# Minibinder variants against a molybdopterin synthase sulfur carrier

The target was the sulfur carrier subunit of molybdopterin synthase from Pseudomonadota, a small protein that delivers sulfur during molybdenum cofactor synthesis. The site spanned an exposed sheet, a neighbouring helix and the C-terminal tail.

Target sequence: MMAVNVYLWASLRKFTNDKDILKIEATTIGELVSVLRRDFPGLKPFLDSGISFAINGELSNPNSNETIPDEAEIYIMQKLKGG

Starting minibinder, 94 residues: PLLKPMGPGPERSVFSFDKDGVHVVVEILLFRDGGEEVAMVEVELLAEDEPEPLFVNVRIEQDGVQDIEPPNVPEKYRAALAEAIERAIRRLAQ

Co-folded model of the target and the binder:
Amino acid sequence: MMAVNVYLWASLRKFTNDKDILKIEATTIGELVSVLRRDFPGLKPFLDSGISFAINGELSNPNSNETIPDEAEIYIMQKLKGG
Amino acid sequence: PLLKPMGPGPERSVFSFDKDGVHVVVEILLFRDGGEEVAMVEVELLAEDEPEPLFVNVRIEQDGVQDIEPPNVPEKYRAALAEAIERAIRRLAQ
């Protein structure tokens, strides 16, 4: 079973019992988001508003079926409008 | 680069200050986007007369600030937010 480290900004920590690092068992991006939605329901409005990912320090917009690298460090952030 | 790598995970810098009755905490995370450095900045603004802080997220690239969300804040926060962005830019220039 694979776990990834999910890092959160201060604005989100009130929804995760002040944890800034979560260990989540997930194989794909879609599974990761589903676990966050299930286990931390306060995050739902944030997750629904659109999020950006940084995976191992690289910003990206992965598809939900995209496989997460083993032992990945994932930052989840609010998606900012370009331009 | 202006912020140095600090080991595993993204480069991170956190600082705080007070301005015009607002306590400000700034967190800077440095990421890469296709070979370019991108600073993602979260500004926490807490006025003494407010029960909740206001959070502002800022994207900064080499040619300057690219996005601020929310783009408008109540007037009581404007000077503090401007100072936070200026200080973040100065940190990135070091």

All structures and binding outcomes here were predicted computationally, and none was measured.

The binder met the site with its own sheet. Its second strand paired with the backbone of target Gly57 and Leu59, while its side chains reached from target Trp9, Ala10 and Ser11 across to Met77 and Leu80. Each design was made from, and compared with, the best so far, called the template. Residues belong to the binder unless assigned to the target.

## The periphery and the central sheet

E52D shortened Glu52, a loop residue with no lasting target contact. The design scored level with the template, which was kept. Asp52 also stayed clear of the target, so the shorter acid probably altered little.

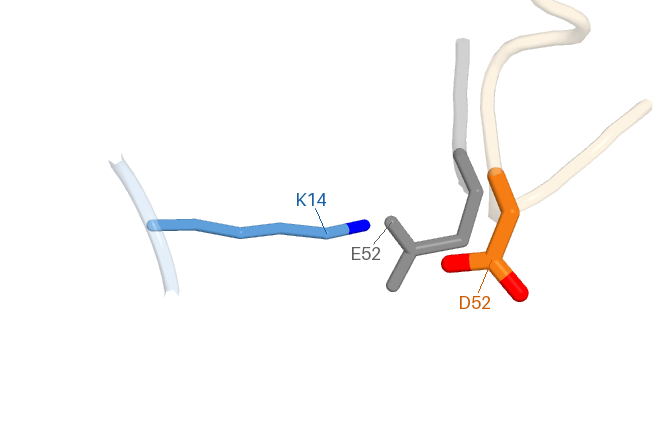
E52D near target Lys14, with the old side chain gray, the new one orange and target residues blue. Throughout, dashed lines are the polar contacts of just the one model drawn; the text goes by what most predictions agree on, which may be fewer bonds.

E37P replaced Glu37 in strand 3, also without a steady partner on the target. This design scored far above the template and took its place. Pro37 made no contact itself, but Pro10 now met target Asn56 and Gly57, Arg12 reached target Tyr75, and Asp33 was no longer near the like-charged target Glu58. Proline restricts the backbone and may have helped indirectly by positioning nearby residues.

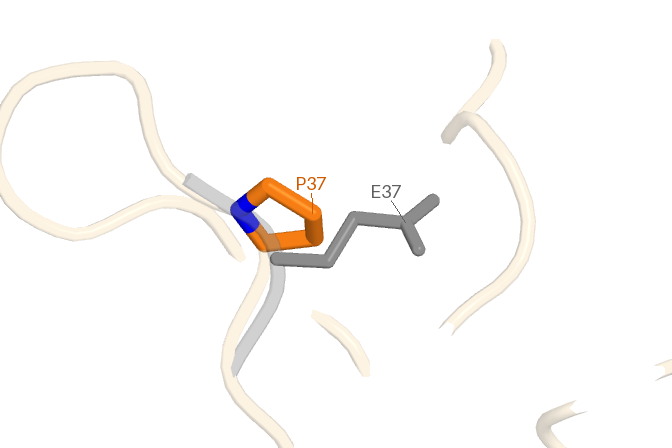
E37P, with no target residue close enough to be drawn.

L29W/F55Q/D67Y changed Leu29, which lay against target Trp9 and Tyr75, and Phe55, which covered target Ala10 and Ser11. It also replaced Asp67, which touched target Leu80 and Lys81 and hydrogen-bonded to the latter's backbone. The result was far below the template. Trp29 additionally reached target Tyr7 and Leu8, but Gln55 lost target Ala10 and Tyr67 lost target Lys81. Either crowding by the indole or these losses could have been responsible.

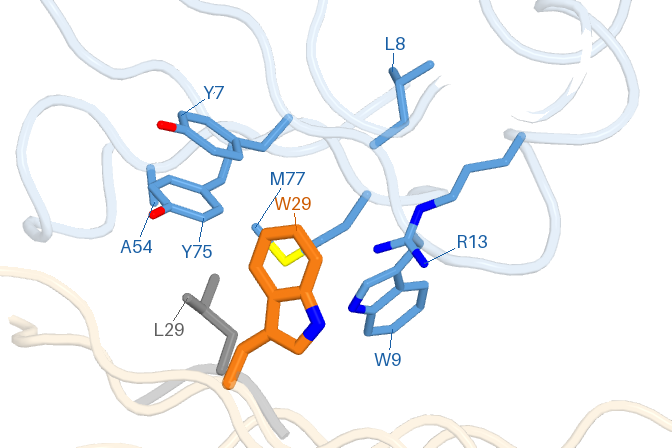
L29W among target Tyr7, Leu8, Trp9 and Tyr75.

F31M replaced Phe31 in strand 2, whose ring rested on target Ala54, Gly57, Leu59 and Met77. It scored far below the template. Met31 touched the same residues, so lost partners did not explain the drop. A rigid, flat ring may cover this nonpolar patch better than a flexible chain.

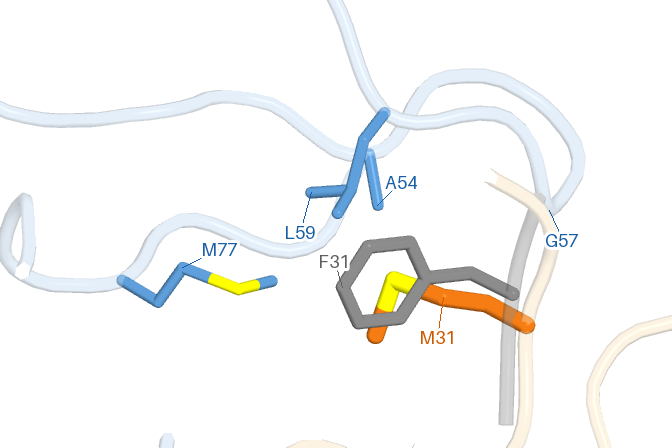
F31M against target Ala54, Gly57, Leu59 and Met77.

## Strands facing the target's tail and helix

E69D shortened Glu69, which leaned on target Leu80 from strand 5. The design scored about the same as the template and was not adopted. Asp69 only grazed the leucine, suggesting that the original contact contributed little.

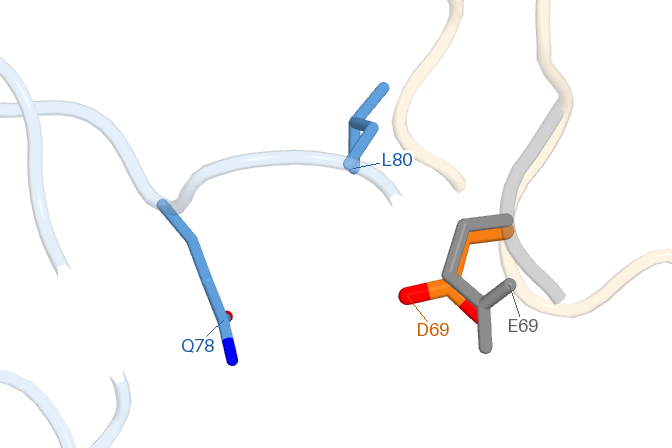
E69D beside target Gln78 and Leu80.

L29P/F55W/E69I altered Leu29 (on target Trp9 and Tyr75), Phe55 (on target Ala10 and Ser11) and Glu69 (on target Leu80). The combination fell far below the template. Pro29 lost target Trp9, whereas Trp55 kept its partners and Ile69 added target Lys81. Proline lacks the amide hydrogen used in strand pairing, making it a plausible cause here, although it was not tested alone.

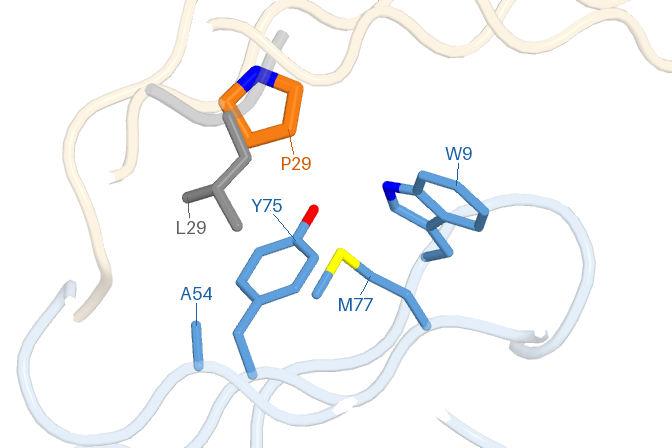
L29P near target Trp9, Ala54, Tyr75 and Met77.

D67T replaced Asp67, the strand 5 acid beside target Leu80 and Lys81. It scored on a par with the template, which stayed in place. Thr67 still touched target Leu80 and bonded to the backbone of target Lys81, so a negative charge appeared unnecessary.

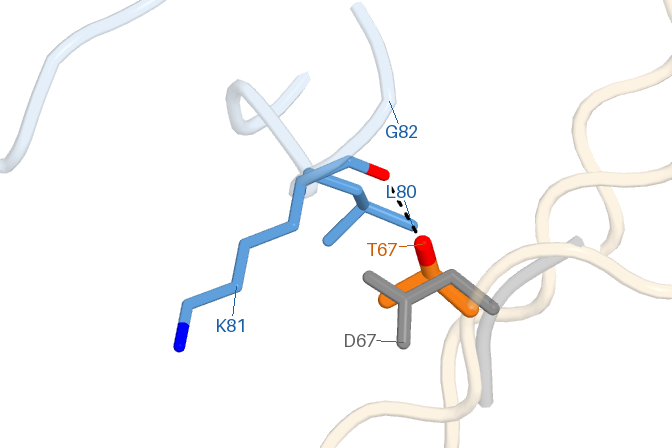
D67T alongside target Leu80, Lys81 and Gly82.

In E42D/N57H/A79P, the original Glu42 had touched target Trp9 and hydrogen-bonded to target Ala10 and Ser11. Asn57 had touched target Leu80, and Ala79 lay in the binder's helix, off the interface. This design scored far below the template. Asp42 preserved the hydrogen bonds, and His57 added target Trp9 and a bond to target Gln78. Proline may have disrupted the helix, or the shorter acid strained the fit, but the effects could not be separated.

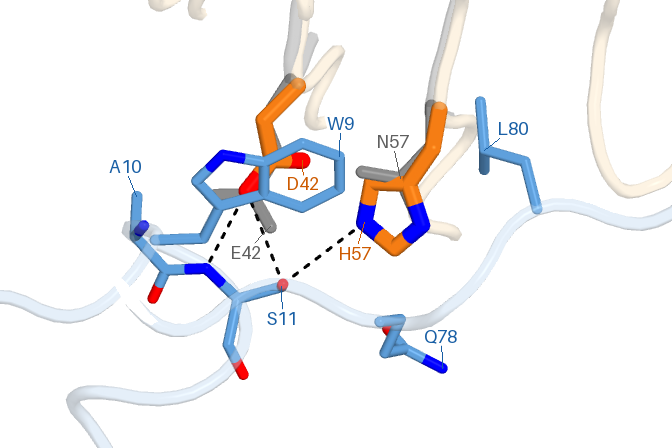
E42D and N57H with target Trp9, Ala10, Ser11, Gln78 and Leu80.

## The N-terminal loop and the sheet face

G9Y/L29E/D67H replaced Gly9, a loop residue that brushed target Asn56 and Gly57, along with Leu29 (on target Trp9 and Tyr75) and Asp67 (on target Leu80 and Lys81). It came in below the template. Tyr9 found no stable partner, Glu29 lost target Trp9, and His67 lacked the backbone hydrogen bond. Placing a carboxylate on an aromatic surface was one likely cost.

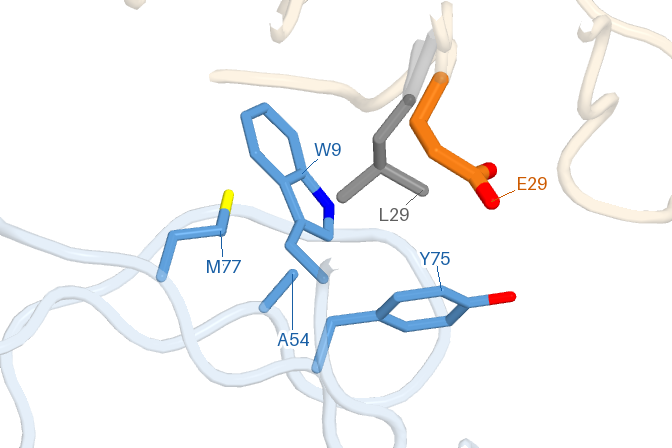
L29E facing target Trp9, Ala54, Tyr75 and Met77.

V58L enlarged Val58 in strand 4, which had only a glancing contact with target Leu80. The design scored below the template. Leu58 remained marginal, while Phe31 took over from Arg12 against target Tyr75. The contacts gave no clear explanation, though valine generally suits strands better than leucine.

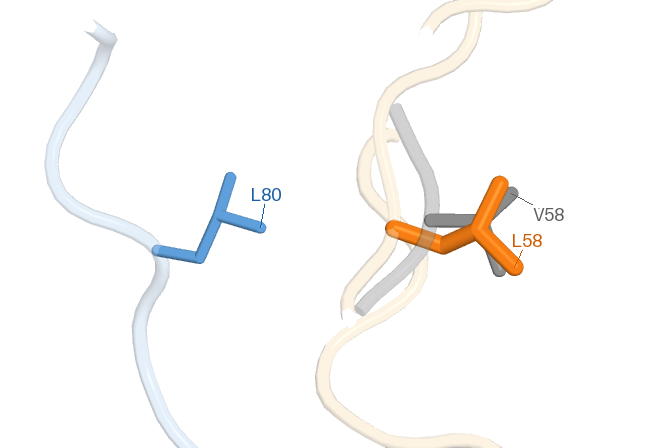
V58L near target Leu80.

P10M changed the loop residue Pro10, which sat against target Asn56 and Gly57. This scored below the template. Met10 kept those neighbours and extended to target Glu73 and Tyr75, but the added reach may not have repaid the loss of loop rigidity.

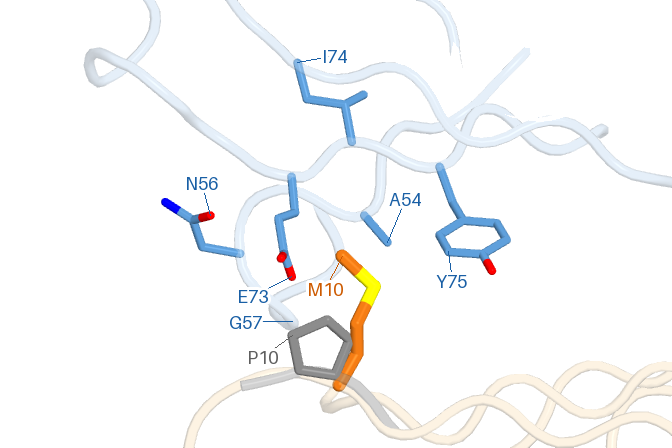
P10M with target Asn56, Gly57, Glu73 and Tyr75.

## Around target Leu59 and the tail

D33L/F55H/D67Y replaced Asp33 (on target Leu59), Phe55 (on target Ala10 and Ser11) and Asp67 (on target Leu80 and Lys81). The design landed far below the template. Leu33 kept its partner, His55 retained only a faint contact with target Ser11, and Tyr67 gave up the backbone hydrogen bond. Uncovering the target's helix may have contributed, as with the earlier Gln55.

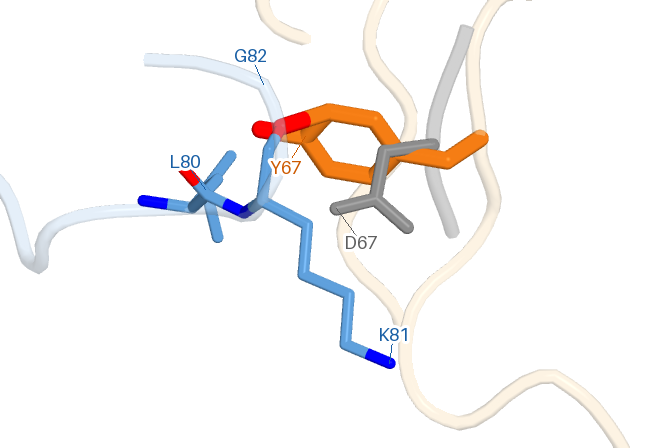
D67Y beside target Leu80, Lys81 and Gly82.

V38A/R59Y/D67M changed Val38, which had no persistent contact, Arg59, which skimmed target Leu80 from strand 4, and Asp67, which held target Leu80 and Lys81. It scored above the template, and all three substitutions were carried forward. Ala38 stayed off the target, Tyr59 settled against target Leu80, and Met67 shifted to target Gln78. An aromatic ring on the leucine was a plausible benefit, although no substitution could be credited individually.

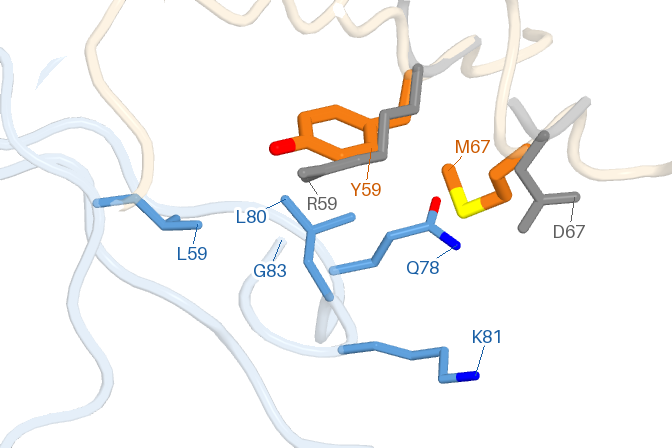
D67M and R59Y with target Leu59, Gln78, Leu80, Lys81 and Gly83.

## The nonpolar patch and its flanks

F31M was applied to the new template, where Phe31 still covered target Ala54, Gly57, Leu59 and Met77. The design scored far below it. Met31 now lost target Ala54 and Gly57, and new backbone bonds from Gly34 and Gly35 to target Glu58 evidently did not compensate. This strengthened the inference that the patch favored a ring.

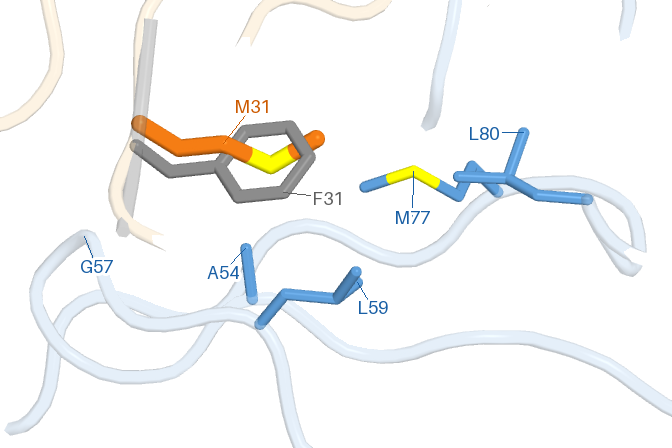
F31M among target Ala54, Gly57, Leu59, Met77 and Leu80.

E42H replaced Glu42 in strand 3, which touched target Trp9 and hydrogen-bonded to the backbone of target Ala10 and Ser11, as well as the serine side chain. The outcome was far below the template. His42 touched the same residues but made none of those bonds. A carboxylate suits the exposed amides at the start of a helix, a role histidine probably could not fill.

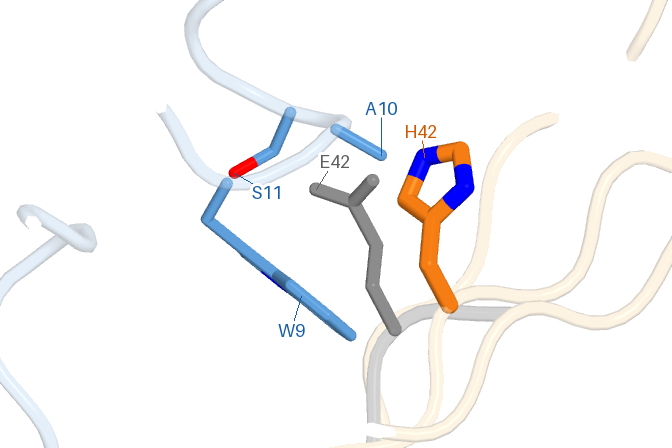
E42H at target Trp9, Ala10 and Ser11.

E27K reversed the charge of Glu27 in strand 2, which touched target Trp9 and formed a salt bridge with target Arg13. It scored below the template. Lys27 kept the tryptophan contact and bonded to the backbone of target Leu8, but the salt bridge was gone, which likely accounted for the decline.

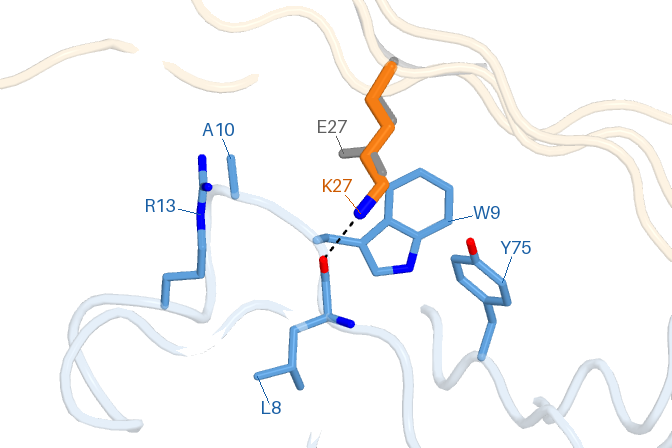
E27K near target Leu8, Trp9 and Arg13.

Y59F removed the hydroxyl from Tyr59, which rested on target Leu80. The design scored roughly even with the template, and tyrosine was retained. Phe59 made the same contact, suggesting that the hydroxyl was dispensable.

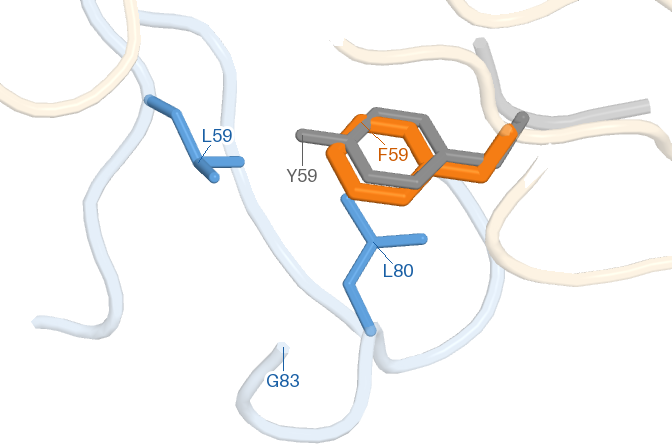
Y59F with target Leu59, Leu80 and Gly83.

## The interface as a whole

The best design was E37P/V38A/R59Y/D67M, which scored far above the start and had a confidently predicted interface.

Its sequence: PLLKPMGPGPERSVFSFDKDGVHVVVEILLFRDGGEPAAMVEVELLAEDEPEPLFVNVYIEQDGVQMIEPPNVPEKYRAALAEAIERAIRRLAQ

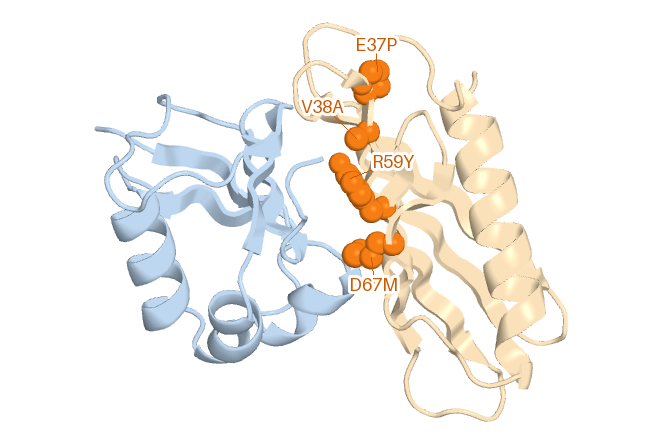
The final complex, with the target pale blue, the binder pale orange and side chains that differ from the start as orange spheres.

The predictions favored a sheet paired through the Arg32 backbone with target Gly57 and Leu59. The clearest side-chain preferences were an aromatic Phe31 over the patch around target Met77 and a carboxylate at position 42 facing target Ala10 and Ser11. They also favored an acidic Glu27 opposite target Arg13, proline at positions 10 and 37, and valine over leucine at 58.

Combined substitutions gave less certain support for an aliphatic Leu29 against target Trp9 and Tyr75, Phe55 over the target's helix, and an aromatic ring at 59 on target Leu80. Positions 52 and 69 tolerated a shorter acid, and 67 needed no charge.

The models disfavored methionine at 31 or 10, histidine at 42 and a positive charge at 27. Proline at 29 or within the binder's helix, bulky or charged residues at 29, and polar residues at 55 appeared only in lower-scoring combinations and warrant caution. Touching more of the target did not by itself improve predicted binding, which seemed to depend more on matching shape, hydrogen bonding and charge.